Tuning a minibinder against a Bacillales restriction endonuclease family protein

The surface this binder covers is built mainly from two helices, one near each end of the target sequence. It mixes aromatic and aliphatic side chains with charged ones. The target is a type II restriction endonuclease family protein from Bacillales, possibly a single domain of it, and the binder is a 93-residue miniprotein.

Target sequence: MTGKQFEEYLYHLLSKKGYKVRLTKTTGDFGADLLLTSPTGKCIVVQVKRYKKNVGIKAVQEVGTAMPHYQASEAWVVTNSYYTKAACTLAKSNDVHLYNREDLINWIVKVKKTKVS

Starting binder: SSKRLINALISALMDLHLDALDRLQAKAEAEIPPDDPDRDEKILRRLRRFTAKAFDASLDKLEEASKDPTPANMERLKAEYAAFLNELVPQDQ

Computed backbone of the complex, before any changes:
């Protein structure tokens, strides 16, 4: 129903993948839903979108704003759906990483194939 | 609280999914010859097809859970998800 359950799912998934994950205090706090610390120490801001339709440019714009606020080195959008061509073009020009449904499926499959487990 | 119950359900559904993936991988490894040049790709394709369905079903269960966040409903949803995953594991023939 809301994106909150999807954010919590991603919290658990990304934690199993080795990230330190924090939910922001409010959904979309300064354009980020999750804050990640990668295994190498990179700070990543994430905007999460649970959509039945393609994600547009708004999500890319929001997470781009979050990156300087949280002093992050990477900005991601993650969806259980896909992106419009416009969103992909904007993400490329703004150095925003887009992850779609296929990427999520691959992440889940790879959790069991990590060398650490 | 509802948040604690939802988080526990998420963890349980994810564990069920990952356990089913292990069984599916073992089954695929037994069925696809070791010298098949496309073996790894064929195994991965099966895992991805299963995960697409299992992931969508898990999100549907979480949505149902938010509508009635009681311990009894969490146990029911977990049992239904487990049954759903068992239907998806390929049967011989």
């Amino acid at each position: 129903m809301t994106g909150k359950q999807f954010e919590e799912y991603l919290y658990h998934l990304l934690s199993k993948k080795g990230y330190k994950v924090r939910l922001t205090k409010t959904t979309g706090d300064f354009g980020a839903d999750l804050l990640l610390t990668s295994p190498t120490g990179k700070c990543i801001v994430v905007q999460v979108k649970r959509y039945k339709k393609n994600v547009g440019i708004k999500a890319v714009q929001e997470v781009g704003t979050a990156m300087p606020h949280y002093q992050a080195s990477e900005a991601w959008v993650v969806t259980n759906s896909y992106y419009t061509k416009a969103a992909c073009t904007l993400a490329k020009s703004n150095d925003v990483h887009l992850y779609n449904r296929e990427d999520l499926i691959n992440w889940i499959v790879k959790v069991k194939k990590t060398k650490v487990s | 609280s509802s948040k604690r119950l939802i988080n526990a359900l998420i963890s349980a559904l994810m564990d069920l999914h990952l356990d089913a993936l292990d069984r599916l991988q073992a089954k695929a490894e037994a069925e696809i010859p070791p010298d098949d040049p496309d073996r790894d790709e064929k195994i991965l394709r099966r895992l991805r097809r299963f995960t697409a369905k299992a992931f969508d079903a898990s999100l549907d269960k979480l949505e149902e859970a938010s509508k009635d966040p009681t311990p009894a409903n969490m146990e029911r949803l977990k049992a239904e998800y487990a049954a759903f995953l068992n239907e998806l594991v390929p049967q011989d023939q």

All structures and effects on binding here are computed, based on how a structure prediction model judges the interface, and none is measured.

At the start, the binder's first helix lies along target Glu8, Tyr9, His12, Leu13 and Lys16. Its second helix crosses target Ile105, Ile108 and Val109 and continues toward Phe6 and Arg50. Each variant makes several swaps in the incumbent, the best design so far, so its outcome belongs to the whole set.

1. The swaps p.Ala52Pro, p.Phe55Leu and p.Leu62Ile are predicted to be deleterious. In the incumbent, binder Phe55 nestles among target Phe6, Tyr9, Asn80, Leu104 and Ile108, while Leu62 meets target Gln5. The variant has no reliable placement, so its contacts cannot be read. Proline at 52 is a plausible suspect, since it interrupts backbone hydrogen bonding within the second helix.

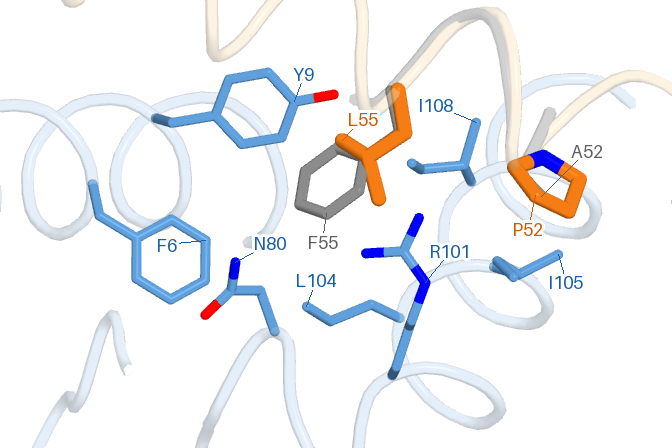
The swaps p.Phe55Leu and p.Ala52Pro near target Tyr9, Arg101 and Ile108, with old side chains in gray, new ones in orange and target residues in blue. Only one of the repeated predictions is pictured each time, with dashes for its possible hydrogen bonds; a bond that most other predictions lack is treated as absent in the text.

2. Together, p.Lys3Glu, p.Leu18Phe and p.Leu44Phe are predicted to be neutral, and the incumbent stays. Binder Phe18 keeps the leucine's contacts with target Lys16 and Val111 but loses Lys112. Phe44 settles against target Val109, which the leucine only grazed, while Glu3 puts a negative charge near target Glu8. Added packing and charge repulsion may cancel.

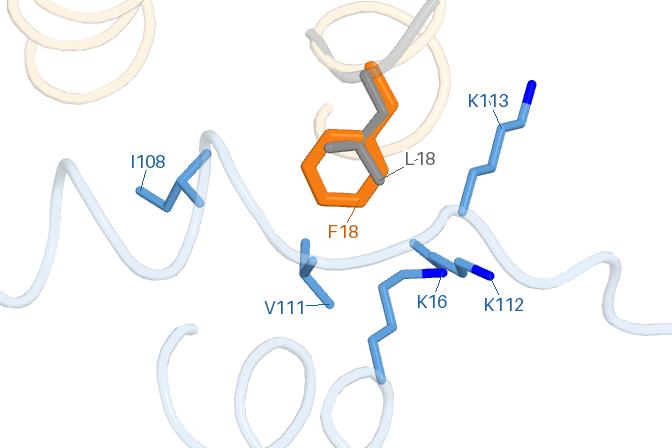
The site of p.Leu18Phe, with target Lys16, Val111 and Lys112.

3. A variant with p.Ile6Ala, p.Leu47Phe and p.Asp56His is inferior by the score. Binder Leu47 rests on target Val109 in the incumbent, and Asp56 forms a salt bridge with target Arg101. Mostly uncharged histidine is a poor substitute in that pair, which may matter, but the model finds no dependable arrangement to confirm it.

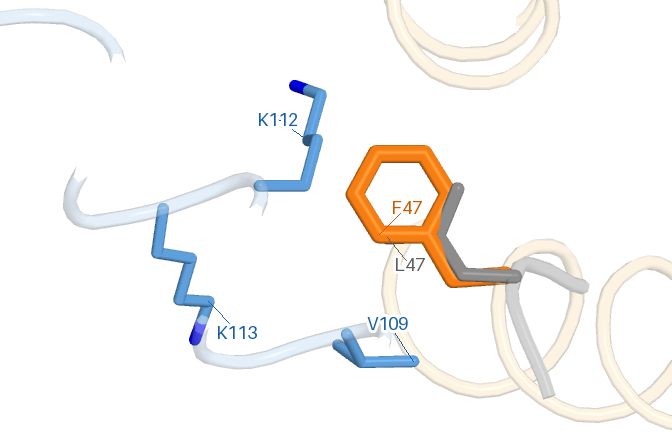
A view of p.Leu47Phe alongside target Val109, Lys112 and Lys113.

4. Combining p.Leu18Ser, p.Asp19Gln and p.Thr51Phe is predicted to destabilize the complex. Serine gives up much of the nonpolar surface that binder Leu18 offers target Lys16, Val111 and Lys112. Binder Thr51 fits against target Ile105, Ile108 and Val109, where a ring may be too bulky. With the variant's position uncertain, both explanations are inferences.

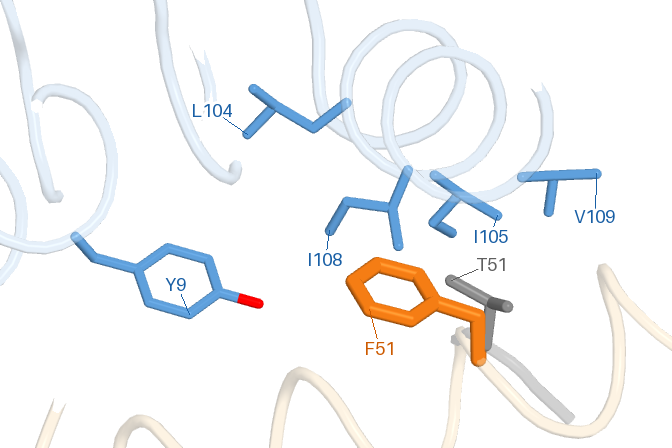
The swap p.Thr51Phe among target Ile105, Ile108 and Val109.

5. The set p.His17Trp, p.Phe55Tyr and p.Leu62Tyr is predicted to be deleterious. Every swap enlarges a binder side chain already touching the target: His17 at Ile108, Phe55 at the patch around Tyr9, and Leu62 at Gln5. Crowding could explain why no convincing complex emerges, as could burying the hydroxyl of Tyr55.

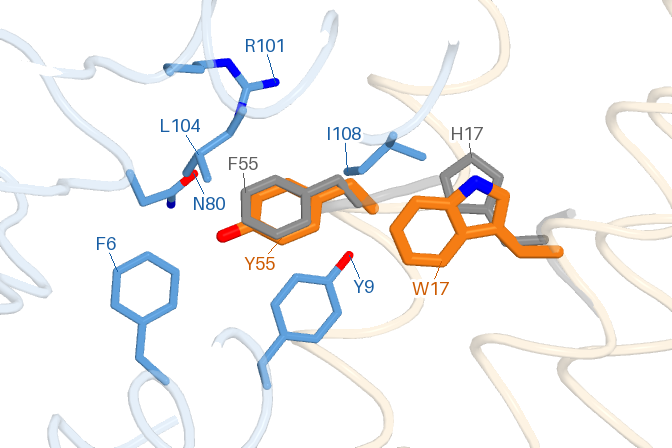
The swaps p.Phe55Tyr and p.His17Trp, shown with target Phe6, Tyr9, Leu104 and Ile108.

6. With p.Asn7Ile, p.His17Phe and p.Leu44Lys, the design is inferior by the score and cannot be docked with confidence. Binder Asn7 and Leu44 make only glancing contacts in the incumbent, so they explain little. As in variant 5, a larger, less polar ring replaces His17, hinting that histidine better suits the spot beside target Ile108.

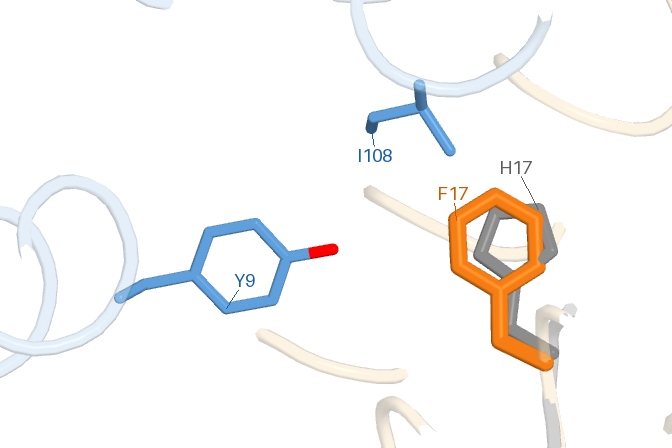
The swap p.His17Phe near target Tyr9 and Ile108, overlaid on the incumbent's pose.

7. The prediction for p.Asn7Asp, p.Leu21Met and p.Ala28Val is deleterious, with no trustworthy binding mode. Binder Leu21 only brushes target Ile108 and Val109 in the incumbent, and Ala28 has no consistent partner. Asp7 could be repelled by nearby target Glu8, but the old contacts do not settle the cause.

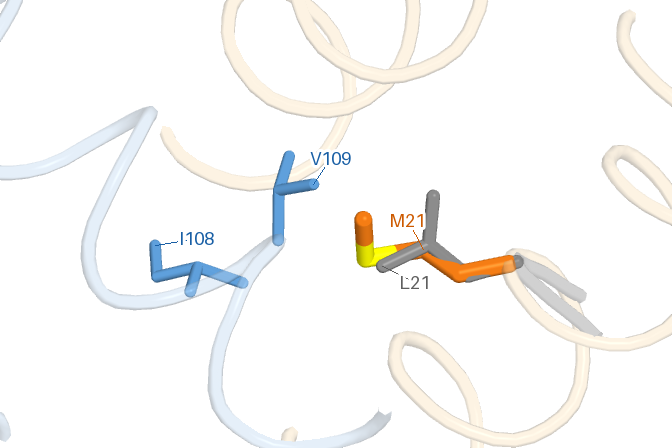
The swap p.Leu21Met beside target Ile108 and Val109, with the variant superimposed on the incumbent's pose.

8. Introducing p.Leu18Phe, p.Gln25His and p.Phe55Arg is predicted to destabilize the complex. Phe18 was tolerated in variant 2, and binder Gln25 has no regular contact, so suspicion falls on Arg55. It would bring a positive charge into a largely hydrophobic patch close to target Arg101, although the modelled placement is too uncertain to show this.

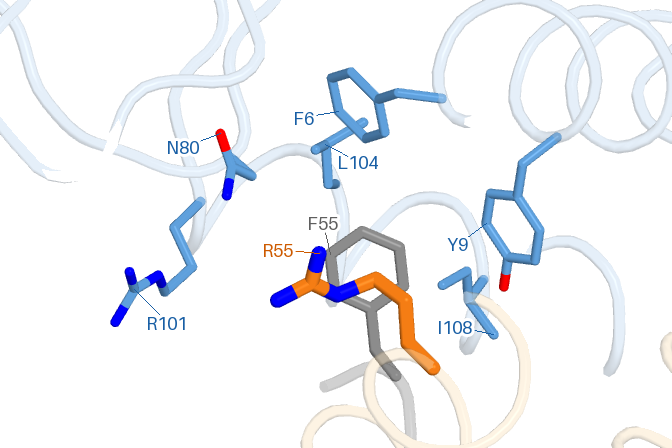
The site of p.Phe55Arg, with target Phe6, Tyr9, Arg101 and Leu104.

9. The variant carrying p.Ile10Thr, p.Arg48Tyr and p.Thr51Phe is inferior by the score. Binder Ile10 normally sits against target Glu8, Tyr9 and His12, and threonine offers less nonpolar surface. Arg48 lies along target Ile105 and hydrogen bonds to Asn106, a double role that a rigid ring may not fill. Phe51 again accompanies an unresolved complex.

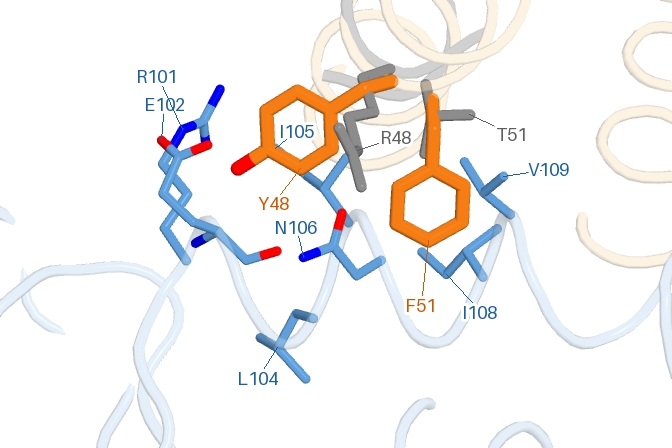
The swaps p.Thr51Phe and p.Arg48Tyr near target Ile105, Asn106 and Val109, drawn on the incumbent's pose.

10. The swaps p.Leu21Met, p.Thr51Ser and p.Leu62Ile are predicted to be neutral, leaving the incumbent in place. The binder, however, docks differently. Met21 now meets target Gln5 and Glu8, Ile62 moves to target Lys112, and Ser51 skims target Glu8, Tyr9 and His12. A similar result in another orientation says little about how these side chains suit the original sites.

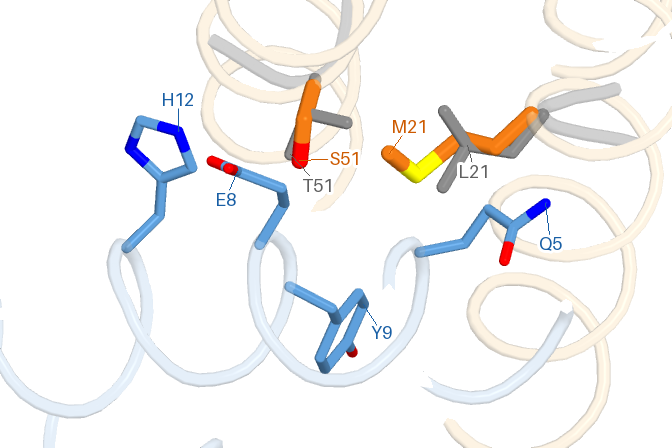
The swaps p.Thr51Ser and p.Leu21Met with target Gln5, Glu8, Tyr9 and His12, the incumbent overlaid on the variant's pose.

11. Making p.Leu21Tyr, p.Leu44Ala and p.Arg48Tyr is predicted to be deleterious. Both binder leucines lie at the fringe of target Val109, so the clearest contacts at stake are those of Arg48 with target Ile105 and Asn106. That echoes variant 9, though again no firm placement is available to inspect.

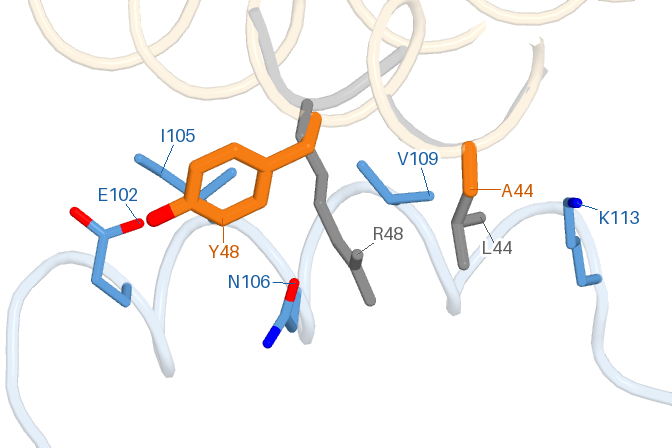
The swaps p.Arg48Tyr and p.Leu44Ala beside target Ile105, Asn106 and Val109, mapped onto the incumbent's pose.

12. Together, p.Asn7Arg, p.Asp15Gly and p.Leu47Ile are predicted to destabilize the complex. Glycine removes the carboxylate that pairs binder Asp15 with target Lys16, and it tends to loosen helices. Isoleucine changes the shape presented to target Val109. Either could contribute, but the model leaves the binder's position in doubt.

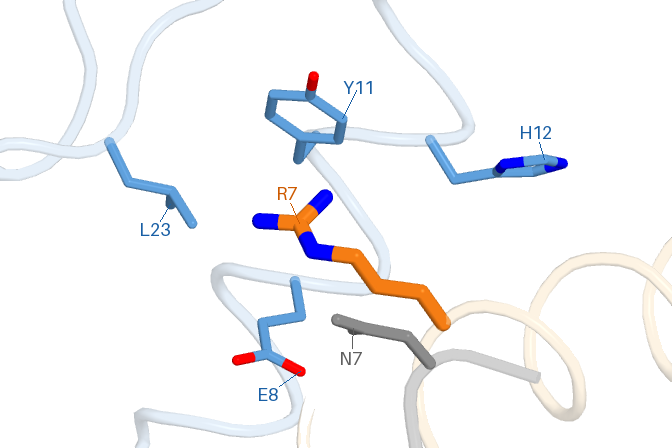
A view of p.Asn7Arg with target Glu8, Tyr11, His12 and Leu23.

13. The combination of p.Leu21Tyr, p.Arg48His and p.Asp56Phe is inferior by the score and gives no credible docking. Histidine may be too short to reach target Asn106 as binder Arg48 does, and Phe56 cannot form a salt bridge with target Arg101. Both positions have changed in earlier inferior variants, suggesting that their polar contacts are useful.

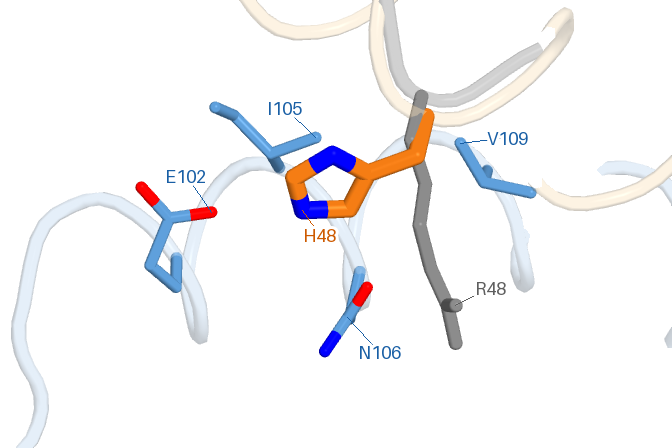
The swap p.Arg48His near target Glu102, Ile105 and Asn106, placed on the incumbent's pose.

14. The swaps p.Lys3Arg, p.Asp22Gln and p.Leu62Gln are predicted to be strongly beneficial, and all pass into the new incumbent. Where the lysine hardly reached target Glu8, binder Arg3 forms a salt bridge with it and leans on target Lys4. Gln22 gives up the salt bridge to target Lys112 and just grazes Lys113, while Gln62 stays against target Gln5. Elsewhere, binder Leu21 closes onto target Val109 and Phe55 loses Leu104. Arginine's broad charged tip suits a carboxylate, but no swap can be credited alone.

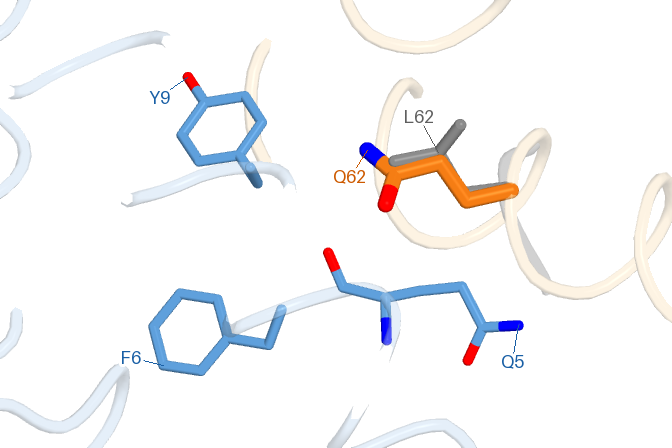
The swap p.Leu62Gln beside target Gln5, Phe6 and Tyr9.

15. Adding p.Arg3Tyr, p.Leu18Pro and p.Glu63Lys is predicted to be strongly deleterious. Binder Tyr3 touches target Glu8 without the charge pairing, and Pro18 loses the leucine's hold on target Lys16, Val111 and Lys113. Lys63 trades contact with target Thr2 for a faint one with Met1. The binder shifts: Ile6 gains target Tyr9 and His12 as Met14 loses them. Proline may be distorting the first helix.

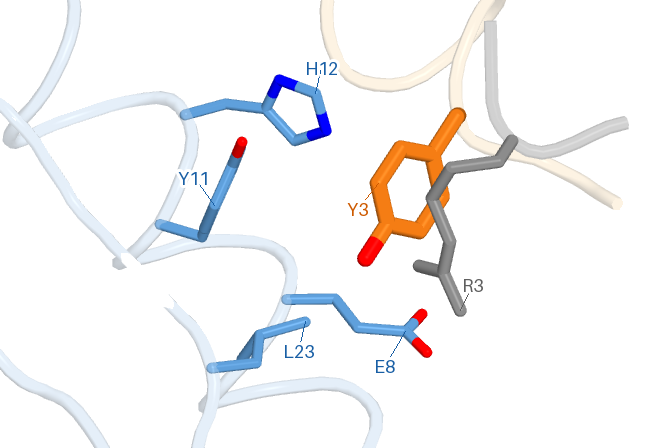
The swap p.Arg3Tyr near target Glu8, Tyr11 and His12, with the incumbent superimposed on the variant's pose.

16. A variant with p.Leu18Trp, p.Ala52Leu and p.Phe55Leu is far inferior by the score. Binder Trp18 reaches target Leu13 as well as Lys16 and Val111, and Leu52 adds target Arg101 to the alanine's contact with Ile105. Leu55 keeps target Tyr9 and Ile108 and gains Leu104, but loses Phe6 and Asn80. The salt bridge from binder Arg3 disappears. Extra bulk at 18 and 52 may disturb the fit, though the contacts do not clearly explain so large a drop.

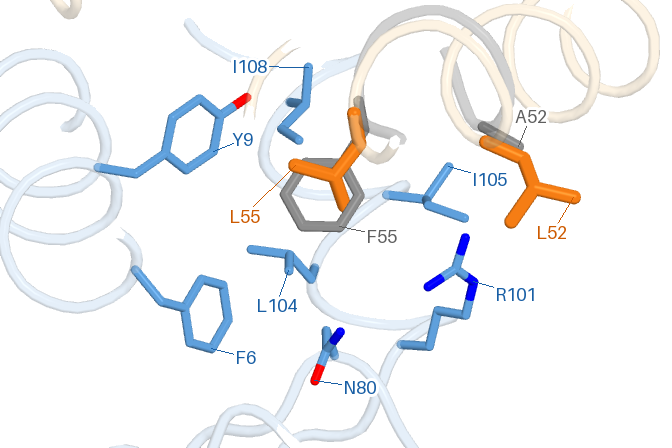
The swaps p.Phe55Leu and p.Ala52Leu among target Tyr9, Arg101, Leu104 and Ile105.

17. The set p.Asn7Gln, p.Phe55Ile and p.Leu59Asp is predicted to be neutral, so the incumbent holds. The longer binder Gln7 hydrogen bonds to target Glu8. Asp59 turns a packing contact with target Arg50 into a salt bridge and bonds to the backbone of target Met1. Ile55 touches target Leu104 and Ile108 but leaves Phe6, Tyr9 and Asn80. The Arg3 salt bridge is lost here too, so either it is dispensable or the new polar contacts compensate.

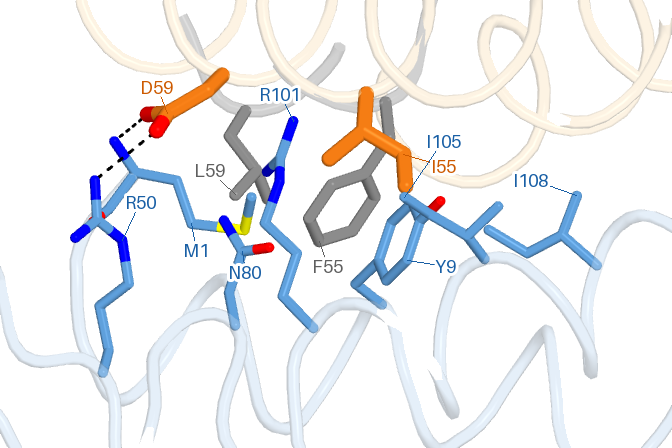
The swaps p.Phe55Ile and p.Leu59Asp with target Met1, Tyr9, Arg50 and Ile108.

18. The swaps p.Phe55Leu, p.Gln62Ile and p.Glu63Asp are predicted to stabilize the complex, and the variant becomes the incumbent. Binder Leu55 fits against target Tyr9, Leu104 and Ile108, giving up Phe6 and Asn80, and Ile62 keeps the contact with target Gln5. Asp63 forms a salt bridge with target Arg50, whereas the glutamate rested on Thr2. Binder His17 also gains target Ile108, Ser66 gains Gln5, and the Ala52 backbone bonds to Arg101. Leu55 appeared in inferior variants 1 and 16, so its value seems to depend on its company, perhaps on keeping Ala52 small.

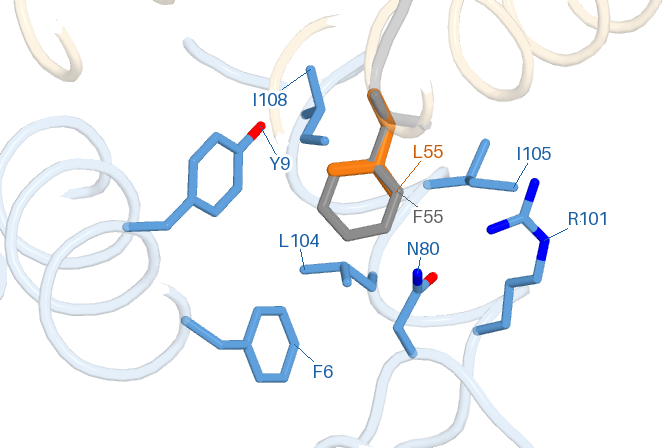
The swap p.Phe55Leu surrounded by target Tyr9, Leu104 and Ile108.

Variant 18 is the best design overall, far superior to the start by the score and with a confidently predicted interface. It carries p.Lys3Arg, p.Asp22Gln, p.Phe55Leu, p.Leu62Ile and p.Glu63Asp.

Final binder: SSRRLINALISALMDLHLDALQRLQAKAEAEIPPDDPDRDEKILRRLRRFTAKALDASLDKIDEASKDPTPANMERLKAEYAAFLNELVPQDQ

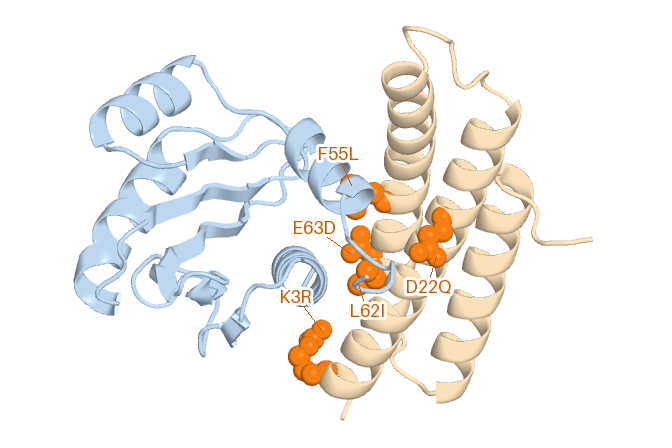
The whole final complex, with the target in pale blue, the binder in pale orange and side chains that differ from the start as orange spheres.

For this target, the predictions favor a hydrophobic center made of moderately sized side chains. Binder Ile10 and Met14 cover target Tyr9 and His12, while Leu18 meets Lys16 and Val111. Binder His17, Leu21, Leu47 and Thr51 gather around target Ile108 and Val109. Leu55 and Leu59 cover the patch formed by target Phe6, Tyr9 and Leu104. Position 55 appears to need a nonpolar side chain but not necessarily a ring, and position 62 accepts glutamine or isoleucine against target Gln5.

Around that center, the predictions favor complementary charges: binder Arg3 opposite target Glu8, and aspartates at 15, 56 and 63 opposite target Lys16, Arg101 and Arg50. Binder Asn7 hydrogen bonds to target Glu8 and His12, and Arg48 to target Asn106. The starting salt bridge from binder position 22 appears expendable.

The predictions disfavor proline or glycine within the contacting helices, larger side chains at binder positions 17, 51 and 52, tyrosine or arginine at 55, and rings in place of Arg48 or Asp56. Since every swap came with others, these are patterns across variants rather than isolated effects.